Changing a minibinder against an Aeromicrobium DUF192 protein

The target is a DUF192 domain-containing protein from Aeromicrobium.

Target sequence: MTRLIVDGRDVAPVEIADTARSRRRGLLGRDGIDGALWLRPCRHVHGLRMRFDLDIAHVTRSGHVIAVDVLRRNRLGSFQRGTASIIEAERGAFEQWGLVAGSHVAAEPAS

Starting binder sequence: MEKPEDKESRLKAAVYLYMKRKARKNGYSEEEAEEAAQETAEEATSEDGKEAIKEAKEDEPELKEIMEEFGVELN

Computed backbone of the complex, before any changes:
């Protein structure tokens, strides 16, 4: 299982959505997620028809987190200059992981 | 821009316009803004999407204004 690394710390499993189908689907139809979904490339998401609230991170091409936000279900997402990919998780997960604006993130295979 | 005749088409146009403006204001290219606007507008007109937009517009005053200009009312 691929792992989400935040500032060098292994914090959670991460699913990579790097096909058009997986990015379009996102977390639609799910009641939650263990860890995070990392959509790449991806510059925008919305919460229409989602079943739960999300933490969203806007990430540059180099893995720098430029903004974090809460995307409530049935709300429109934000646009952030510089976004190359987006990480989604259950609302509250980023706080537990210490994922904030200014963090560096990576996806690494489990050791 | 001409307003579409039926209510669903007017809703789609309003959401499209708002999202495209918002994306372009944040430095997204015309093509990127078009993609985001199209995707969101399509979802907004789906069966459950209209109820979602009714909720979303209360936190999006610019969208609400555009919807009013387009004559779109969601109860």
């Amino acid at each position: 299982m691929t792992r989400l690394i935040v500032d060098g710390r292994d914090v959670a499993p991460v699913e990579i959505a790097d096909t058009a189908r997986s990015r379009r689907r996102g977390l639609l139809g799910r009641d939650g997620i263990d860890g995070a979904l990392w959509l790449r490339p991806c510059r925008h998401v919305h919460g229409l028809r989602m079943r739960f609230d999300l933490d969203i991170a806007h990430v540059t091409r180099s893995g720098h987190v430029i903004a974090v936000d809460v995307l409530r279900r049935n709300r429109l997402g934000s646009f952030q200059r510089g976004t190359a990919s987006i990480i989604e998780a259950e609302r509250g997960a980023f706080e537990q992981w210490g994922l904030v604006a200014g963090s560096h993130v990576a996806a690494e295979p489990a050791s | 821009m001409e307003k579409p005749e039926d209510k669903e088409s007017r809703l789609k146009a309003a959401v499209y316009l708002y999202m495209k403006r918002k994306a372009r204001k944040n430095g997204y290219s015309e093509e990127e803004a078009e993609e985001a606007a199209q995707e969101t507008a399509e979802e907004a007109t789906s069966e459950d999407g209209k109820e979602a937009i009714k909720e979303a517009k209360e936190d999006e005053p610019e969208l609400k204004e555009i919807m009013e200009e387009f004559g779109v009312e969601l109860n």

Every structure and outcome here comes from a prediction of the interface, and none from a measurement.

Round 1 takes the starting binder as its template, the best design so far, and changes glycine 27 to alanine and glutamate 39 to arginine. The pair is predicted to be harmless but no help, so the template stays. Ala27, in a loop, makes fuller contact with target Arg81. In helix 2, Glu39 only grazes target His46, whereas Arg39 hydrogen bonds to the backbone of target His44. Binder Thr40 also meets His46, yet these added contacts bring no net gain.

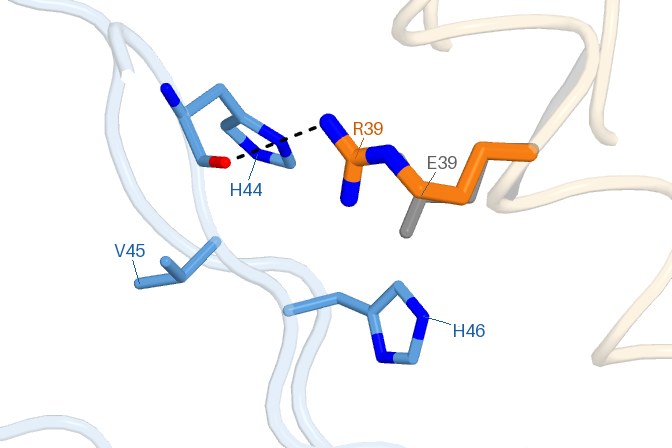
Glutamate 39 to arginine, with the old side chain in gray, the new one in orange, and target His44, Val45 and His46 in blue. Here and below, any dashes link polar atoms that lie close in one sampled model; only those that persist from model to model count as bonds in the text.

Round 2 changes alanine 52, in helix 3, to glutamate. The calculation disfavors it. Ala52 nestles against target Leu48 and Asn74, and a longer, charged side chain probably fits poorly beside the hydrophobic leucine. The variant cannot be placed reliably on the target, so its own contacts are unknown.

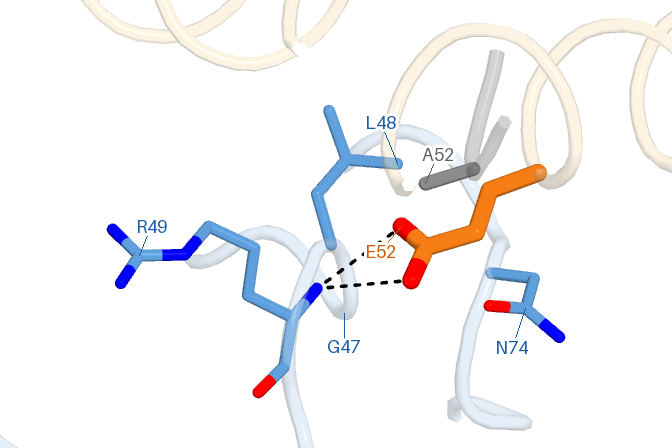
Alanine 52 to glutamate, with target Gly47, Leu48, Arg49 and Asn74.

Round 3 combines glutamate 32 to arginine with glutamate 55 to alanine, and is predicted to impair binding severely. In the template, Glu32 of helix 2 forms a salt bridge with target Arg43, while Glu55 of helix 3 forms one with target Arg75 and hydrogen bonds to target Asn74. The variant's position is uncertain. Losing both charge pairs and setting an arginine opposite an arginine could explain the drop, though the two changes cannot be weighed separately.

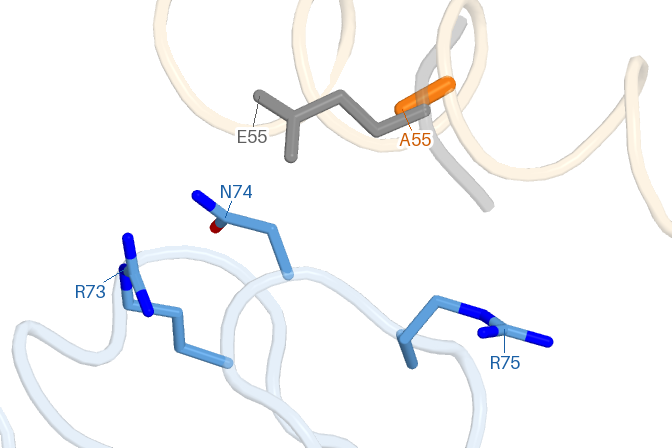
Glutamate 55 to alanine, with target Arg73, Asn74 and Arg75.

In round 4, lysine 22 to tyrosine is inferior by the score. Lys22, in helix 1, lies against target Phe79, and a lysine's flexible hydrocarbon stem can suit an aromatic ring. A rigid tyrosine may be harder to accommodate, but there is no dependable model of the new complex to check.

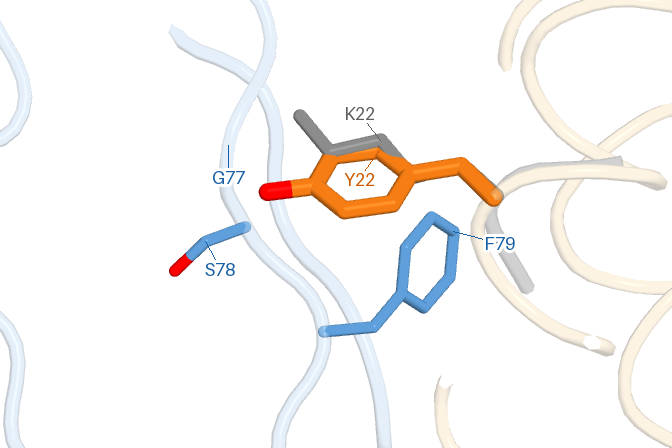
Lysine 22 to tyrosine, with target Gly77, Ser78 and Phe79.

Round 5 changes alanine 36 to glycine, and the modelled interface deteriorates. Ala36 touches target Phe79 from helix 2. Glycine takes away the methyl group and tends to loosen helices. Either effect could matter, since the prediction leaves the variant's placement unresolved.

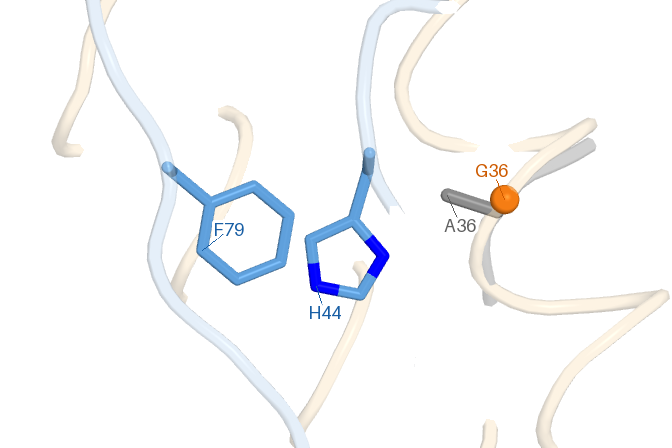
Alanine 36 to glycine, with target His44 and Phe79.

Round 6, asparagine 26 to aspartate, is about level by the score and is not kept. Both residues rest against target Phe79 from the end of helix 1, and binder Tyr28 adds a contact with target Gln80. The two side chains have nearly the same shape, which may be why the new charge is tolerated.

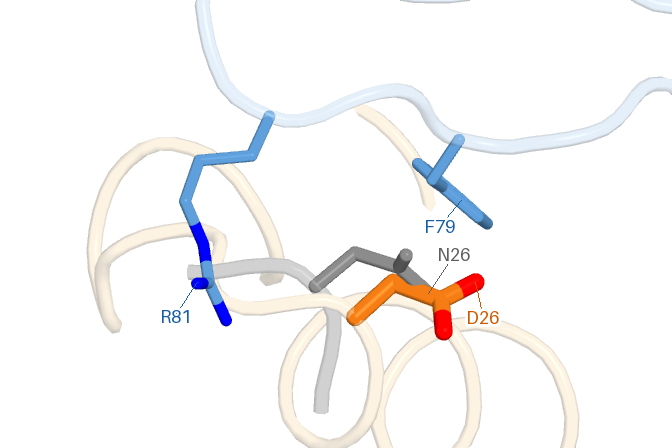
Asparagine 26 to aspartate, with target Phe79 and Arg81.

Round 7 changes alanine 36 to asparagine. The calculation has no real preference, and the template keeps its alanine. Asn36 gives up the contact with target Phe79 for a hydrogen bond to target His44, while binder Met19 loses touch with that histidine. The polar gain seems to offset the lost packing and no more.

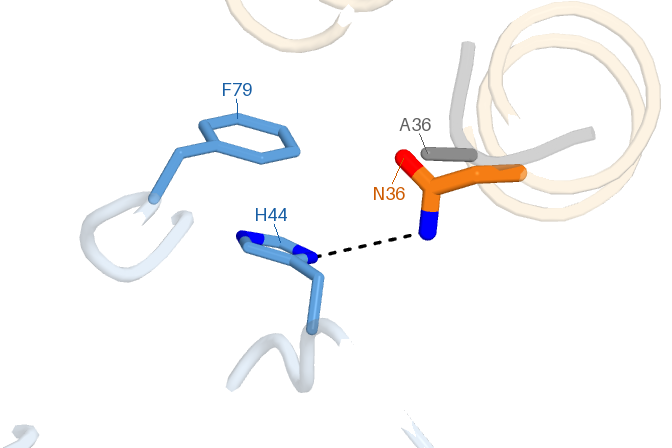
Alanine 36 to asparagine, with target His44 and Phe79.

Round 8 pairs asparagine 26 to histidine with glutamate 55 to phenylalanine. Together they are predicted to be harmful. His26 retains the contact with target Phe79, and binder Thr40 gains one with target His46. Phe55, however, only brushes target Asn74 and Arg75, where glutamate has a hydrogen bond and a salt bridge. That loss is a plausible cause, although neither change is tested alone.

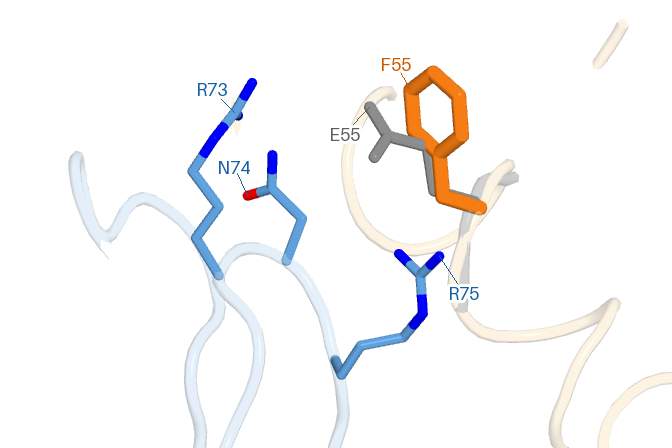
Glutamate 55 to phenylalanine, with target Arg73, Asn74 and Arg75.

In round 9, tyrosine 28 to proline is disfavored by the calculation. From the loop between helices 1 and 2, Tyr28 hydrogen bonds to the target backbone at Arg43 and Gln80 and leans on target Arg43 and Phe79. Proline has neither the hydroxyl nor the aromatic ring, and it restricts the backbone. It probably cannot reproduce this anchor, though no trustworthy arrangement emerges for the variant.

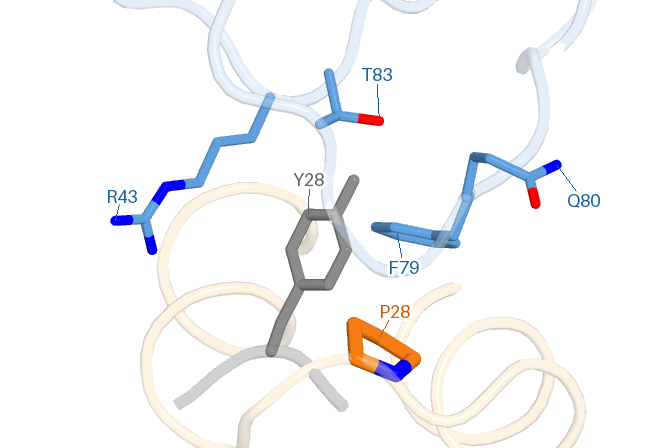
Tyrosine 28 to proline, with target Arg43, Phe79, Gln80 and Thr83.

Round 10 changes glutamate 60 to leucine, which is predicted to impair binding. Glu60 sits in the loop after helix 3 and makes only glancing contact with target Leu76. One leucine might seem a good neighbor for another, but the variant has no clear bound position, and the contacts do not explain the result.

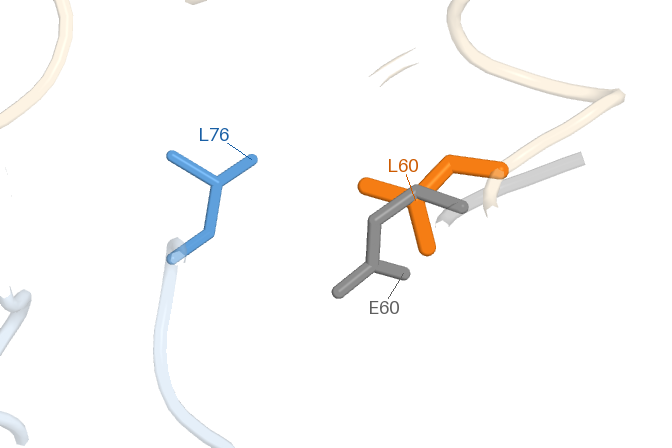
Glutamate 60 to leucine, with target Leu76.

Round 11 changes alanine 23, in helix 1, to tyrosine. The variant is inferior by the score. Tyr23 keeps alanine's contact with target Phe79 and also touches and hydrogen bonds to target His44. Around it, though, binder Met19 loses His44, and binder Tyr28 and Ala36 both lose Phe79. The large ring appears to make its contacts by crowding out its neighbors.

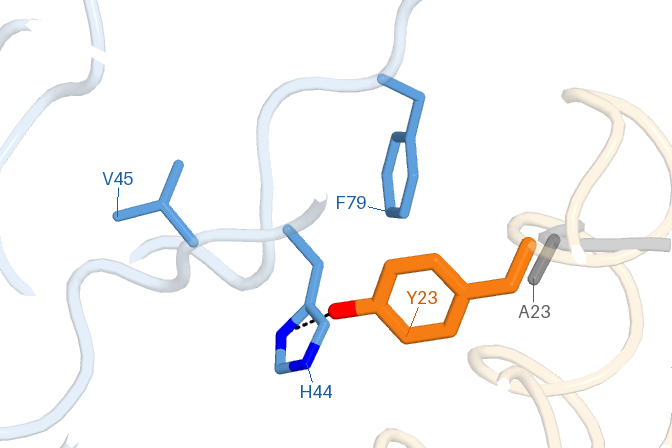
Alanine 23 to tyrosine, with target His44, Val45 and Phe79.

Round 12 brings lysine 22 to glutamine together with glutamate 55 to phenylalanine, and the modelled interface deteriorates. The new contacts are too uncertain to read. Glutamine offers target Phe79 a shorter hydrocarbon stem, and phenylalanine cannot supply glutamate's polar bonds to target Asn74 and Arg75. Phe55 is shared with round 8, which is suggestive but does not single it out.

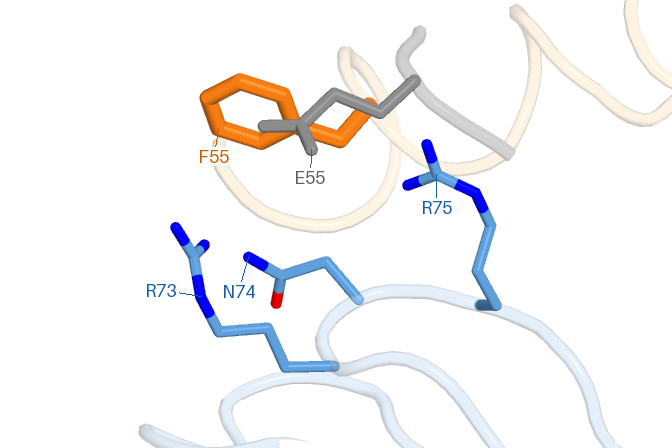
Glutamate 55 to phenylalanine, shown with target Arg73, Asn74 and Arg75.

Round 13 changes methionine 19 to lysine and tyrosine 28 to glutamine. The calculation strongly disfavors the pair. Met19, in helix 1, fits against target His44 and Phe79, and Tyr28 also borders that phenylalanine. Adding a charge while removing an aromatic ring may disrupt this cluster from two sides, although the variant's binding geometry remains undetermined.

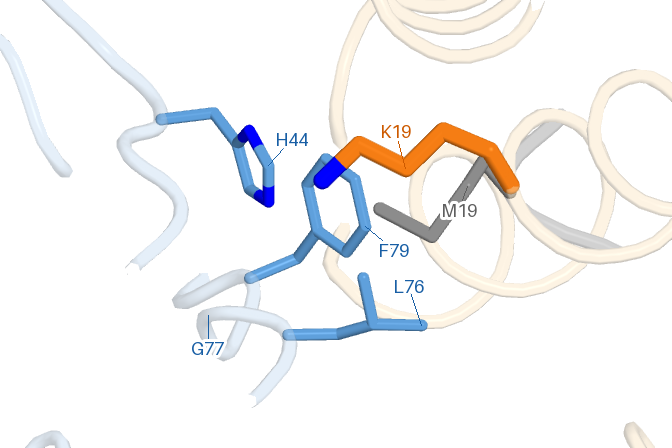
Methionine 19 to lysine, with the variant overlaid on the template's pose, and target His44, Leu76, Gly77 and Phe79.

In round 14, glutamate 43 to alanine is predicted to be harmless, with no gain to carry forward. Binder Glu43, in helix 2, lies across target His46, Leu48 and Arg49 and forms a salt bridge with the arginine. Alanine scarcely reaches any of them. The bridge apparently adds little overall, perhaps because pulling the charges out of water costs about as much as pairing them returns.

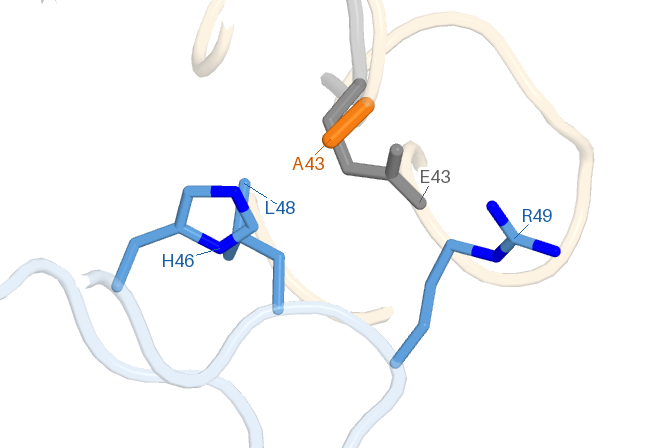
Glutamate 43 to alanine, with target His46, Leu48 and Arg49.

Round 15 changes lysine 22 to arginine and alanine 23 to leucine. The result is far inferior by the score. Both original residues sit against target Phe79, and both replacements are bulkier. Crowding would agree with the tyrosine results at each position, but without a credible bound structure it remains an inference.

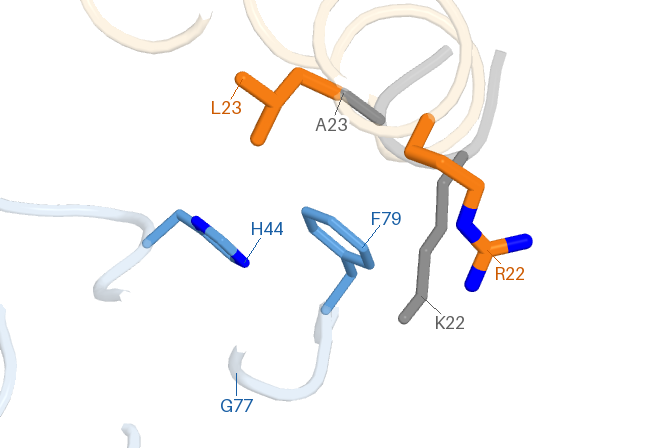
Lysine 22 to arginine and alanine 23 to leucine, with target His44, Gly77 and Phe79.

Round 16 combines glutamate 43 to histidine with lysine 57 to alanine. The modelled interface improves, and this variant becomes the template. His43 gives up the salt bridge and settles against target His46, a contact that could suit two rings. Position 57, in helix 3, has no lasting contact with the target before or after. Elsewhere, the backbone of binder Glu47 gains a hydrogen bond to target Arg49, and binder Ile53 reaches target Leu76. The binder may be seated a little differently, and either change could be responsible.

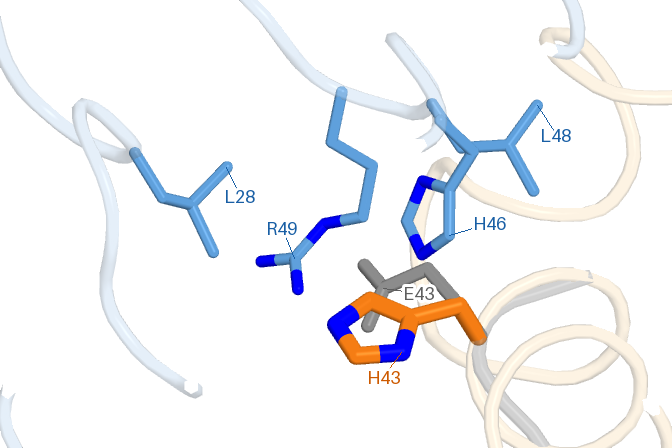
Glutamate 43 to histidine, with target Leu28, His46, Leu48 and Arg49.

Round 17 changes alanine 36 to isoleucine. It is predicted to improve binding and joins His43 and Ala57 in the template. Where alanine meets only target Phe79, isoleucine spans Phe79 and target His44. Asparagine trades one partner for the other, so the advantage may lie in a hydrophobic side chain that fills the space between both.

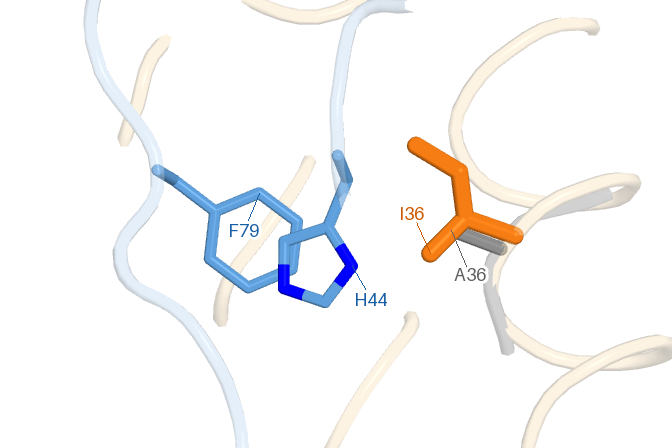
Alanine 36 to isoleucine, with target His44 and Phe79.

In round 18, isoleucine 36 to valine is predicted to be harmful, so isoleucine stays. Valine, one carbon smaller, still touches target Phe79 but falls short of target His44. Binder Tyr28 also loses its hydrogen bond to the backbone of target Gln80. Both side chains are branched and hydrophobic, which suggests that reach makes the difference.

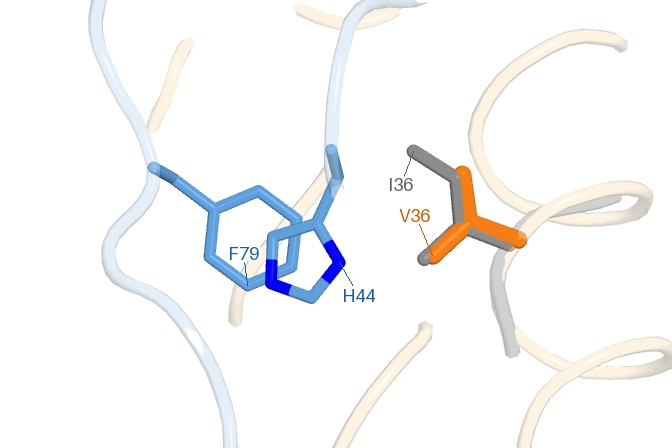
Isoleucine 36 to valine, with target His44 and Phe79.

Round 19 changes glutamate 32 to aspartate. The calculation favors it, and it enters the template. Asp32 preserves the salt bridge with target Arg43 without lying along the arginine as glutamate does. A shorter side chain may give up less freedom to make the same charge pair, but the contacts alone do not account for the gain.

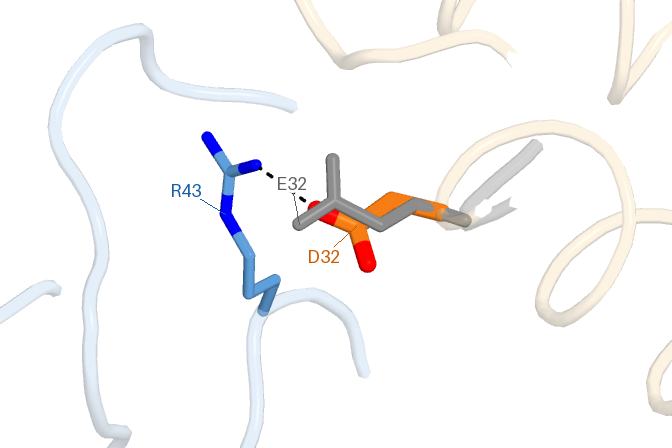
Glutamate 32 to aspartate, with target Arg43.

The best design overall carries Asp32, Ile36, His43 and Ala57. It is far superior to the starting binder by the score, and its interface is predicted with confidence.

Final binder sequence: MEKPEDKESRLKAAVYLYMKRKARKNGYSEEDAEEIAQETAEHATSEDGKEAIKEAAEDEPELKEIMEEFGVELN

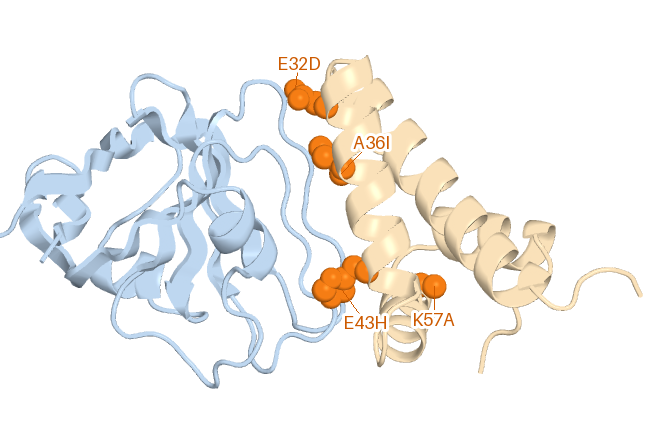
The whole final complex, with the target in pale blue, the binder in pale orange, and side chains that differ from the start as orange spheres.

The predictions favor a binder that fits closely around target Phe79, using Met19, Lys22, Ala23, Asn26, Tyr28 and Ile36. Position 36 does best with a hydrophobic side chain long enough to reach target His44 as well, while position 23 seems to need a small one. Methionine at 19 and lysine at 22 are worth keeping, as is a tyrosine at 28 that can hydrogen bond to the target backbone. Position 26 accepts asparagine or aspartate.

They also favor acids opposite several target arginines: Asp32 for Arg43 and, on the evidence of paired changes, Glu55 for Arg75. Binder Asp59 bridges to target Arg72 and Arg75 but is untested. Binder position 43 can do without its acid, and histidine there, favored together with Ala57, contacts target His46, Leu48 and Arg49 in the final model. Nonpolar Ala52 and Ile53 cover target Leu48, with Ile53 joining Tyr18 and Met19 against target Leu76.

The calculations argue against extra bulk at binder positions 22 and 23, proline at 28, glycine at 36, glutamate at 52 and leucine at 60, and against combinations that remove the acids at 32 or 55. Across these rounds, a new hydrogen bond is no guarantee of better predicted binding, least of all when it disturbs the packing around target Phe79.